A methionine on a helix near the N-terminus sat in the middle of the binding site, with alanines and lysines for neighbours. The target was a DUF2004 domain-containing protein from Gammaproteobacteria, possibly just one domain of it, and the binder was a nanobody. Every structure and binding effect described here was predicted, and none was measured.

Target sequence: MDLNKKEKALMAIKASSGTGIGECGVDLFIQHHLEELNDSDWVKAIGFKKPTNNQVLESLVFKSCWDEGLAYDFSLPHEITDYVVSVRFDESGGIEEISMEG

Starting nanobody: QVQLQESGGGLVQAGGSLRLSCAASGRTSGIQVMAWFRQTPGKEREFVAAISLRDGYTLYADSVKGRLTISRGNAKNTVSLQMNVLKPDDTAVYYCAAFSLRDGNLFDYWGQGTQVTVSS

Folding the sequences together gives this model.
């Protein structure tokens, strides 16, 4: 059974959490926003304040696909942030990079 | 090589419950995430739930939040999906999947699927 690239990107983000790859990607994204967003921002983004790491991870939504289908960006709902977690694929379908971009 | 073995599917009346299980065997040391997907014939496969084997963090599709619960089983590299308050729309083949991110590559492993049928 084959995943489409959006599904693959989301599963890769999940698998990277708690690893060295996550330190520059999804874990950095979560830590940054837990430190920088206030309670009203969190209510606007996800409907409650003071979310846990897992709740932030669960809230990620697909934002865009670009670079001819090789880059997939995920972020918080409601445009609360310009930062994304980006998954970049190589042309053979492997994952080249997972990073926080802003 | 990783093999995934699903169990627990079947026929149930609307409002009922089922518990699916999946066990991974073989070269399992690199598996970080296990998940459930489902597919109705003629439709695209749909994500249902995932759990990190490292830290227990979970993710659910919006359509199943509050009704379906993924958990790690007692046995190593085993997950289950508790399915409550089942609706006819939950009828699908449910696939267990396992994911390993290694050297920048996502490796995915799939079970054969188990049928869940919810009658009205």
């Amino acid at each position: 059974m084959d995943l489409n690239k959006k599904e693959k990107a989301l599963m890769a983000i999940k698998a990277s959490s708690g690893t060295g790859i996550g330190e520059c990607g999804v874990d950095l994204f979560i830590q940054h926003h837990l430190e920088e967003l206030n309670d009203s921002d969190w209510v606007k983004a996800i409907g409650f304040k003071k979310p846990t790491n897992n709740q932030v991870l669960e809230s990620l939504v697909f934002k865009s696909c670009w670079d001819e289908g090789l880059a997939y960006d995920f972020s918080l709902p409601h445009e609360i942030t310009d930062y994304v977690v980006s998954v970049r694929f190589d042309e053979s379908g492997g994952i080249e990079e997972i990073s926080m971009e802003g | 090589q990783v093999q995934l073995q699903e169990s627990g599917g079947g026929l149930v009346q609307a409002g009922g419950s089922l518990r699916l299980s999946c066990a991974a065997s073989g070269r399992t040391s690199g598996i970080q995430v296990m998940a459930w997907f489902r597919q109705t014939p003629g439709k695209e496969r749909e994500f249902v739930a995932a759990i990190s084997l490292r830290d227990g963090y979970t993710l659910y599709a919006d359509s199943v939040k509050g009704r379906l619960t993924i958990s790690r089983g007692n046995a190593k590299n085993t997950v289950s999906l508790q399915m409550n308050v089942l609706k006819p729309d939950d009828t699908a083949v449910y696939y267990c999947a396992a994911f390993s991110l290694r050297d920048g590559n996502l490796f995915d492993y799939w079970g054969q699927g188990t049928q869940v049928t919810v009658s009205s």

Residues are numbered sequentially along each chain, not by an antibody scheme. In the starting model, the nanobody's F47, F99 and L106 gathered around that methionine, the target's M11. CDR1 rested on the target's K14 and A15, CDR2 reached toward N54 and E58, and CDR3 extended to I21 and I95, while framework residues covered the target's N-terminus. Each variant was built on the best design so far and compared with it.

Y57W, in CDR2, outperformed the starting design in silico and was carried forward. The tyrosine had lain against the target's N53 and N54, whereas the tryptophan settled on K14 and E58. Its broad ring probably suited the hydrocarbon stems of these long, charged side chains. The gain came even though the nanobody's V33 lost K14, and T58 and L59 lost contacts with E58.

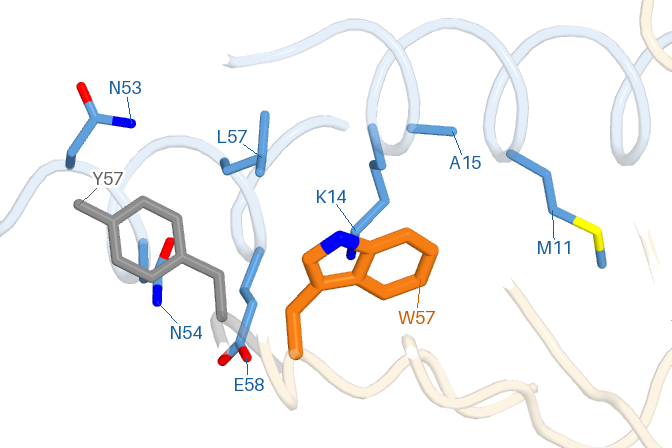
Y57W near the target's K14, N53, N54 and E58, with the old side chain in gray, the new one in orange and target residues in blue. Throughout, dashed lines are the polar contacts of just the one model drawn; the text goes by what most predictions agree on, which may be fewer bonds.

L101R, in CDR3, was expected to reduce affinity sharply. The leucine had covered the target's A15, S16 and I21, and the arginine variant could not be placed reliably. That uncharged patch may have had no way to accommodate a long, positive side chain.

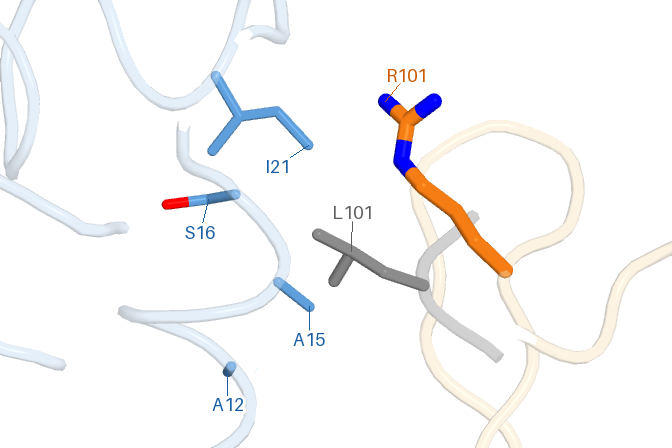
L101R laid onto the earlier design's pose, beside the target's A12, A15, S16 and I21.

L101G was inferior by the score, though less severely. Its binding mode was also uncertain, but glycine has no side chain with which to cover A15, S16 and I21, so the patch presumably needed filling. Leucine stayed.

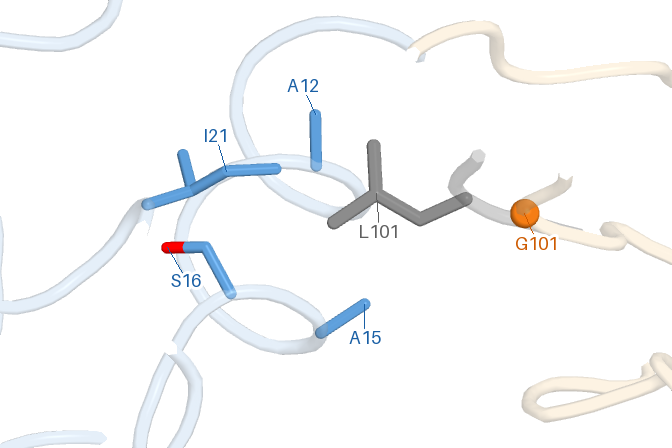
L101G laid onto the earlier design's pose, with the target's A12, A15, S16 and I21.

L59Y in CDR2 and F99Y in CDR3 together underperformed by a wide margin in silico. L59 had only grazed the target's L10 and K14, while F99 had rested on L3 and M11. Both mutations brought hydroxyl groups toward largely nonpolar surface, but with no dependable model of the complex, neither could be singled out.

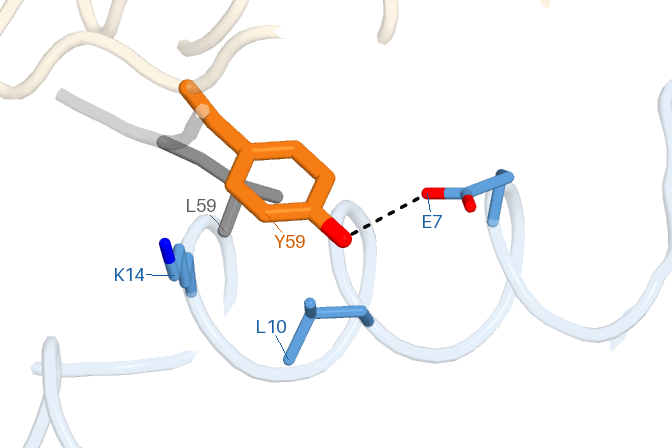
L59Y beside the target's E7, L10 and K14.

The pairing of L59I with G104A, in CDR3, was expected to enhance affinity, and both were kept. Isoleucine turned a glancing contact with the target's K14 into a firm one, and alanine did likewise with I21. The nanobody's L101 also gained contact with A12, and L106 with M11. Small nonpolar adjustments seemed to tighten the fit, though their shares could not be separated.

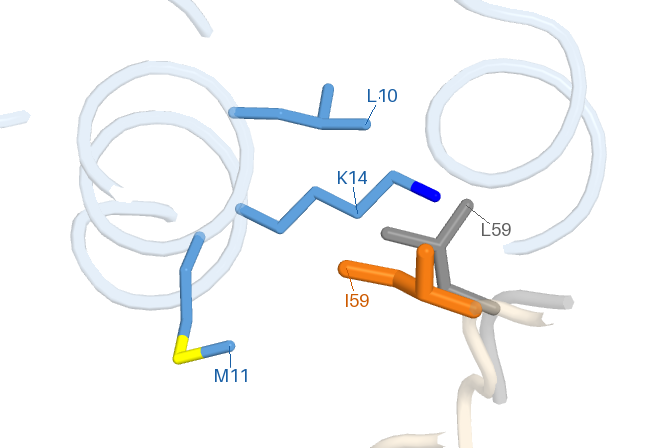
L59I beside the target's L10, M11 and K14.

A variant with S52G in CDR2 and N105T in CDR3 was superior by the score and became the best design so far. Position 52 made no lasting target contact before or after, and the threonine gave up the asparagine's hydrogen bond to the backbone of the target's I95. Elsewhere, the nanobody's Q32 gained packing on A15, F37 moved from L3 to N4, E44 met L3, and R45 let go of M1 and D2. The mutated residues' own contacts did not explain the improvement.

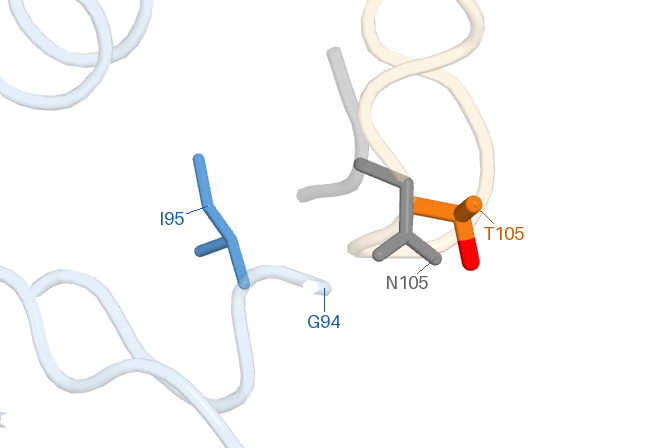
N105T near the target's G94 and I95.

F99L alone was expected to reduce affinity greatly. Leucine still touched the target's M11, but the framework lost its contacts from F37 and R45 to N4 and from E44 to L3, with F37 returning to L3. Aromatic rings pack well against methionine, and this one may also have held the nearby framework in position.

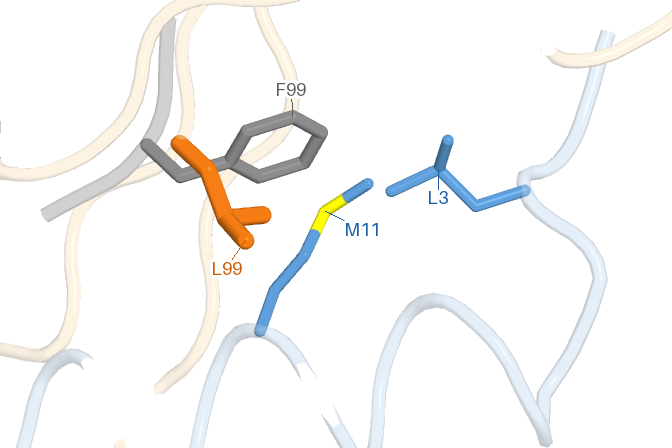
F99L with the target's L3 and M11.

V33L in CDR1, combined with F99Y, underperformed in silico. Both positions kept their contact with the target's M11, but the nanobody's Q32 lost its packing and its hydrogen bond at A15. Extra bulk around the methionine may have nudged CDR1 away, and either mutation could have been responsible.

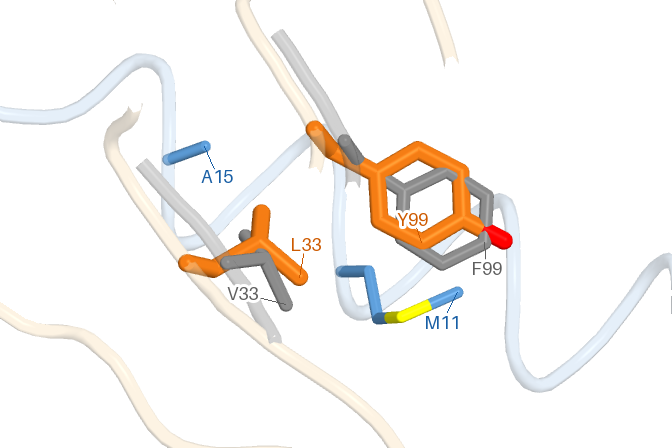
V33L and F99Y around the target's M11 and A15.

Two CDR2 mutations, D55P and T58V, proved far inferior by the score. Position 55 only brushed the target's N54 either way. The backbone of T58 had hydrogen-bonded to K14, whereas the valine merely skimmed E58. The nanobody's R54 also lost its bond to S17, and W57 its contact with A15, despite new contacts from G56 and W110. Proline's rigidity or the missing threonine hydroxyl may have reshaped the loop.

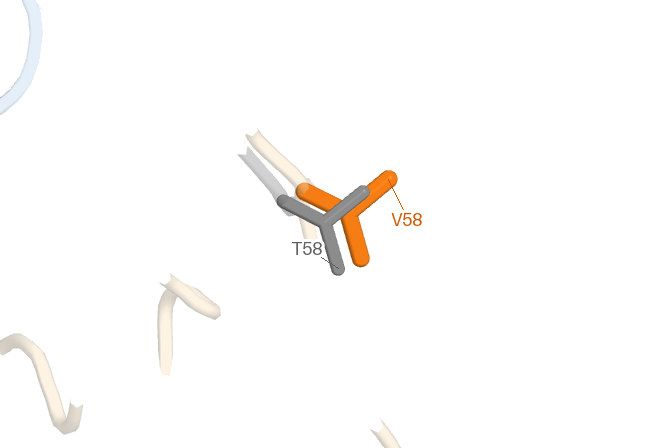
T58V, with no target residue close enough to be drawn.

Q32E with V33N, both in CDR1, was expected to reduce affinity substantially. Glutamine had packed against the target's A15 and hydrogen-bonded to its backbone, while glutamate, which normally cannot donate such a bond, made no steady contact. Asparagine replaced the valine's packing on M11 with faint contacts to M11 and A15. Both changes plausibly hurt.

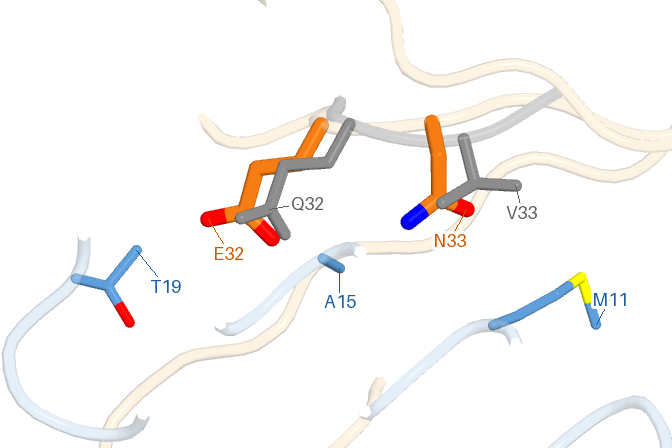
Q32E and V33N near the target's M11, A15 and T19.

The variant carrying R54T in CDR2 and A104G fell well short of the best design so far in silico. The arginine had reached the backbone of the target's S17 with a hydrogen bond, and the shorter threonine found no partner. Position 104 touched I21 and I95 only lightly in both forms, while framework contacts with N4 were lost. The missing arginine bond was a plausible cause, but it was not isolated.

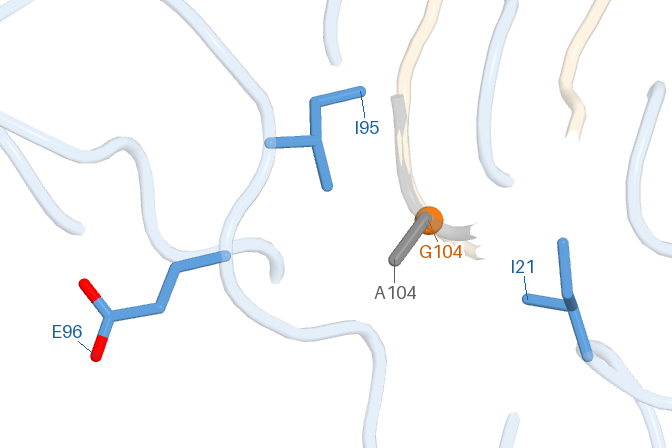
A104G near the target's I21, I95 and E96.

L101Q and F107Y, both in CDR3, together outperformed the best design so far in silico and were carried forward. Leucine had been packing on the target's S16 and I21. Glutamine kept those contacts, added A15, and hydrogen-bonded to the backbone of A12 and S16. The nanobody's A104 gained I95 and I98, and T105 gained G94, although Q32 released A15 and F37 released N4. Position 107 had no steady contact in either form, so glutamine's blend of packing and hydrogen bonding was the likelier contributor, without being proven so.

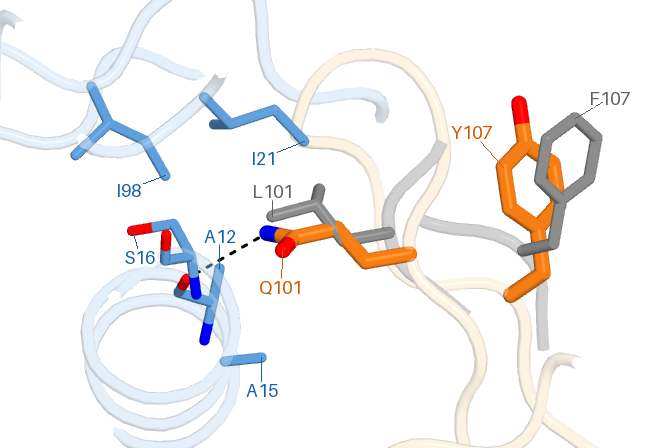
L101Q and F107Y with the target's A12, A15, S16, I21 and I98.

R54I together with T105N was markedly inferior by the score. R54 had been bonded to the backbone of the target's S17, and T105 by now lay on G94 and bonded to the backbone of I95. No trustworthy pose emerged for the variant. An isoleucine side chain cannot form the arginine's hydrogen bond, but the return to asparagine may have mattered too.

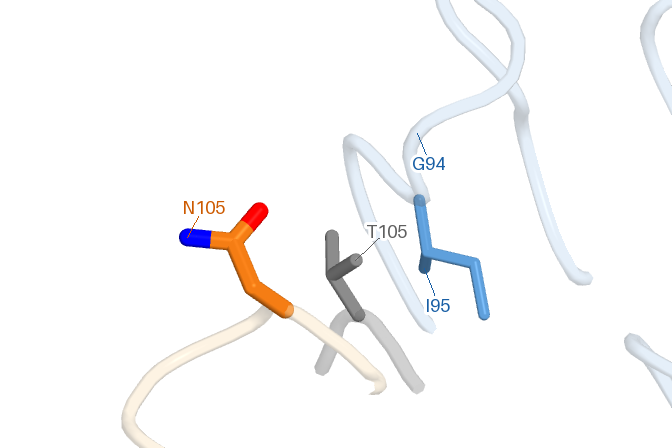
T105N beside the target's G94 and I95.

Combining D55N and I59S in CDR2 was expected to reduce affinity considerably. Position 55 went from faint contacts to a backbone hydrogen bond with the target's N54, and the serine bonded to K14. However, the isoleucine's packing on L10, M11 and K14 vanished, as did contacts from the nanobody's F47 to E7, A50 to M11 and R54 to S17. The new bonds, even with gains at V33 and R45, apparently did not repay those losses.

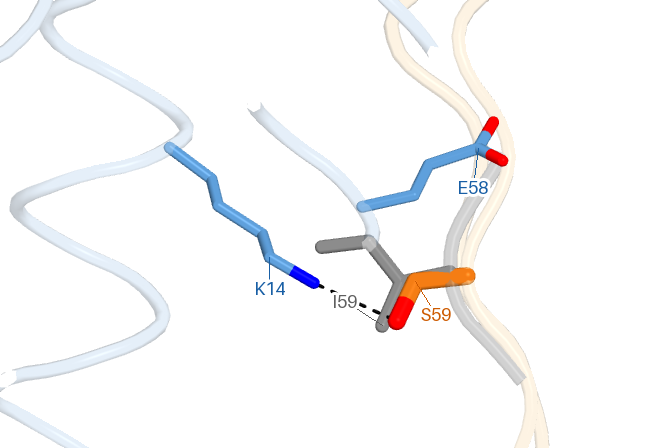
I59S with the target's K14 and E58, the old binder laid onto the new pose.

On its own, I59Y underperformed heavily in silico. The isoleucine had fitted against the target's L10, M11 and K14, and the tyrosine variant had no well-defined pose. The ring was probably too large for this spot, which would also fit the earlier result for L59Y with F99Y.

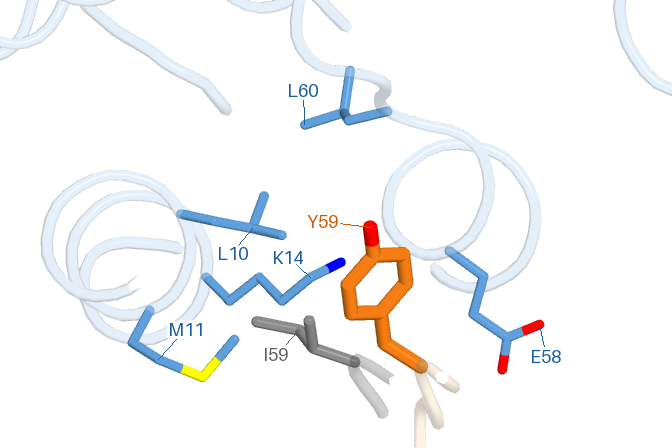
I59Y among the target's L10, M11, K14, E58 and L60.

R102L, in CDR3, was expected to enhance affinity and was retained. Neither residue contacted the target steadily. The backbones of the nanobody's R45 and F47 gained hydrogen bonds to the target's N4, while L106 lost K8. Any benefit was presumably indirect, and the contacts did not reveal its origin.

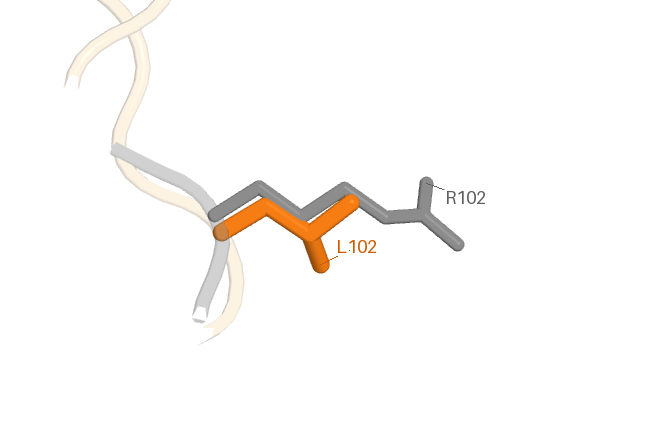
R102L, with no target residue near enough to be shown.

Q101Y was much inferior by the score. The tyrosine packed on the target's M11, A12, A15 and I95, but gave up the glutamine's hydrogen bonds and its contacts with S16 and I21. The nanobody's A104 lost I95 and I98, and F47 lost its bond to N4, although L106 regained K8. The ring seemed to displace its neighbours without replacing the polar contacts.

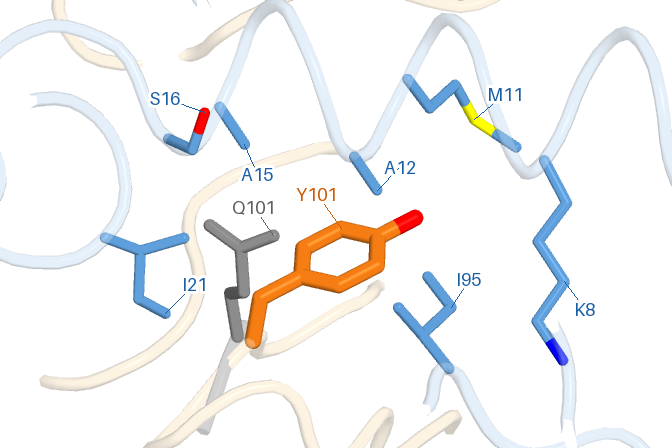
Q101Y among the target's K8, M11, A12, A15, S16, I21 and I95.

I59L paired with F99I was expected to reduce affinity steeply. I59 had covered the target's L10, M11 and K14, and F99 had lain on M11, but the variant's placement was unresolved. Both mutations preserved nonpolar character, suggesting that shape mattered too. The result echoed F99L, though the change at position 59 could have contributed.

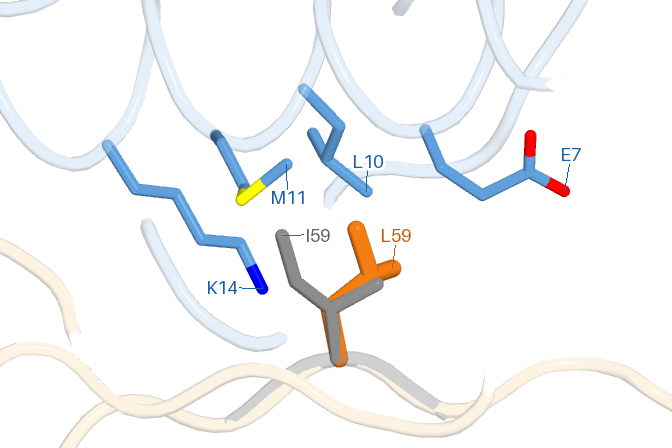
I59L laid onto the earlier design's pose, near the target's E7, L10, M11 and K14.

The best design overall carried S52G, Y57W, L59I, L101Q, R102L, G104A, N105T and F107Y. It far outperformed the starting nanobody in silico, and its interface was predicted with confidence.

Final nanobody: QVQLQESGGGLVQAGGSLRLSCAASGRTSGIQVMAWFRQTPGKEREFVAAIGLRDGWTIYADSVKGRLTISRGNAKNTVSLQMNVLKPDDTAVYYCAAFSQLDATLYDYWGQGTQVTVSS

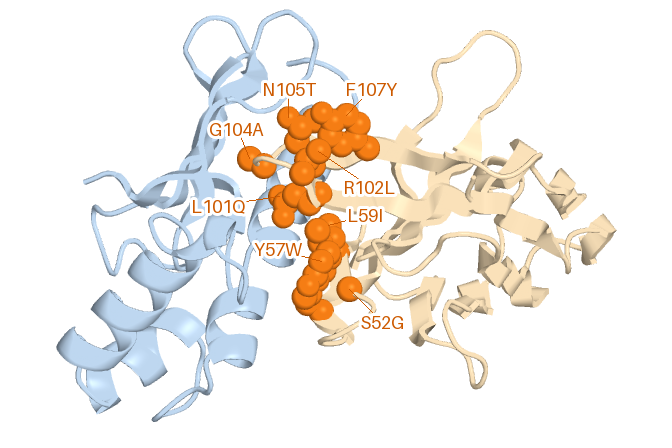
The whole final complex, with the target in pale blue, the nanobody in pale orange and the side chains that differ from the start as orange spheres.

The predictions favored a close-fitting nonpolar collar around the target's M11, formed by the nanobody's V33, F47, A50, I59, F99 and L106. Position 99 did best with phenylalanine, and position 59 with a compact, branched isoleucine. Beside them, a tryptophan at 57 spread across the target's K14, A15, L57 and E58.

Around that core, the models favored hydrogen bonds to the target's backbone: from R54 to S17, from T105 to I95, and from a glutamine at 101 that bonded to A12 and S16 while still covering I21. A small alanine at 104 fitted against the target's I95 and I98, and the backbone of T58 held K14 and E58. Several of these preferences rested on paired mutations and were correspondingly less certain.

The clearest things to avoid, by these predictions, were leucine at 99, tyrosine at 59, and arginine, glycine or tyrosine at 101. Variants that replaced R54, or put small polar residues into the collar, also fared poorly, though always alongside a second mutation. The favored binder matched the shape around the methionine and placed its polar side chains where the target's backbone could meet them.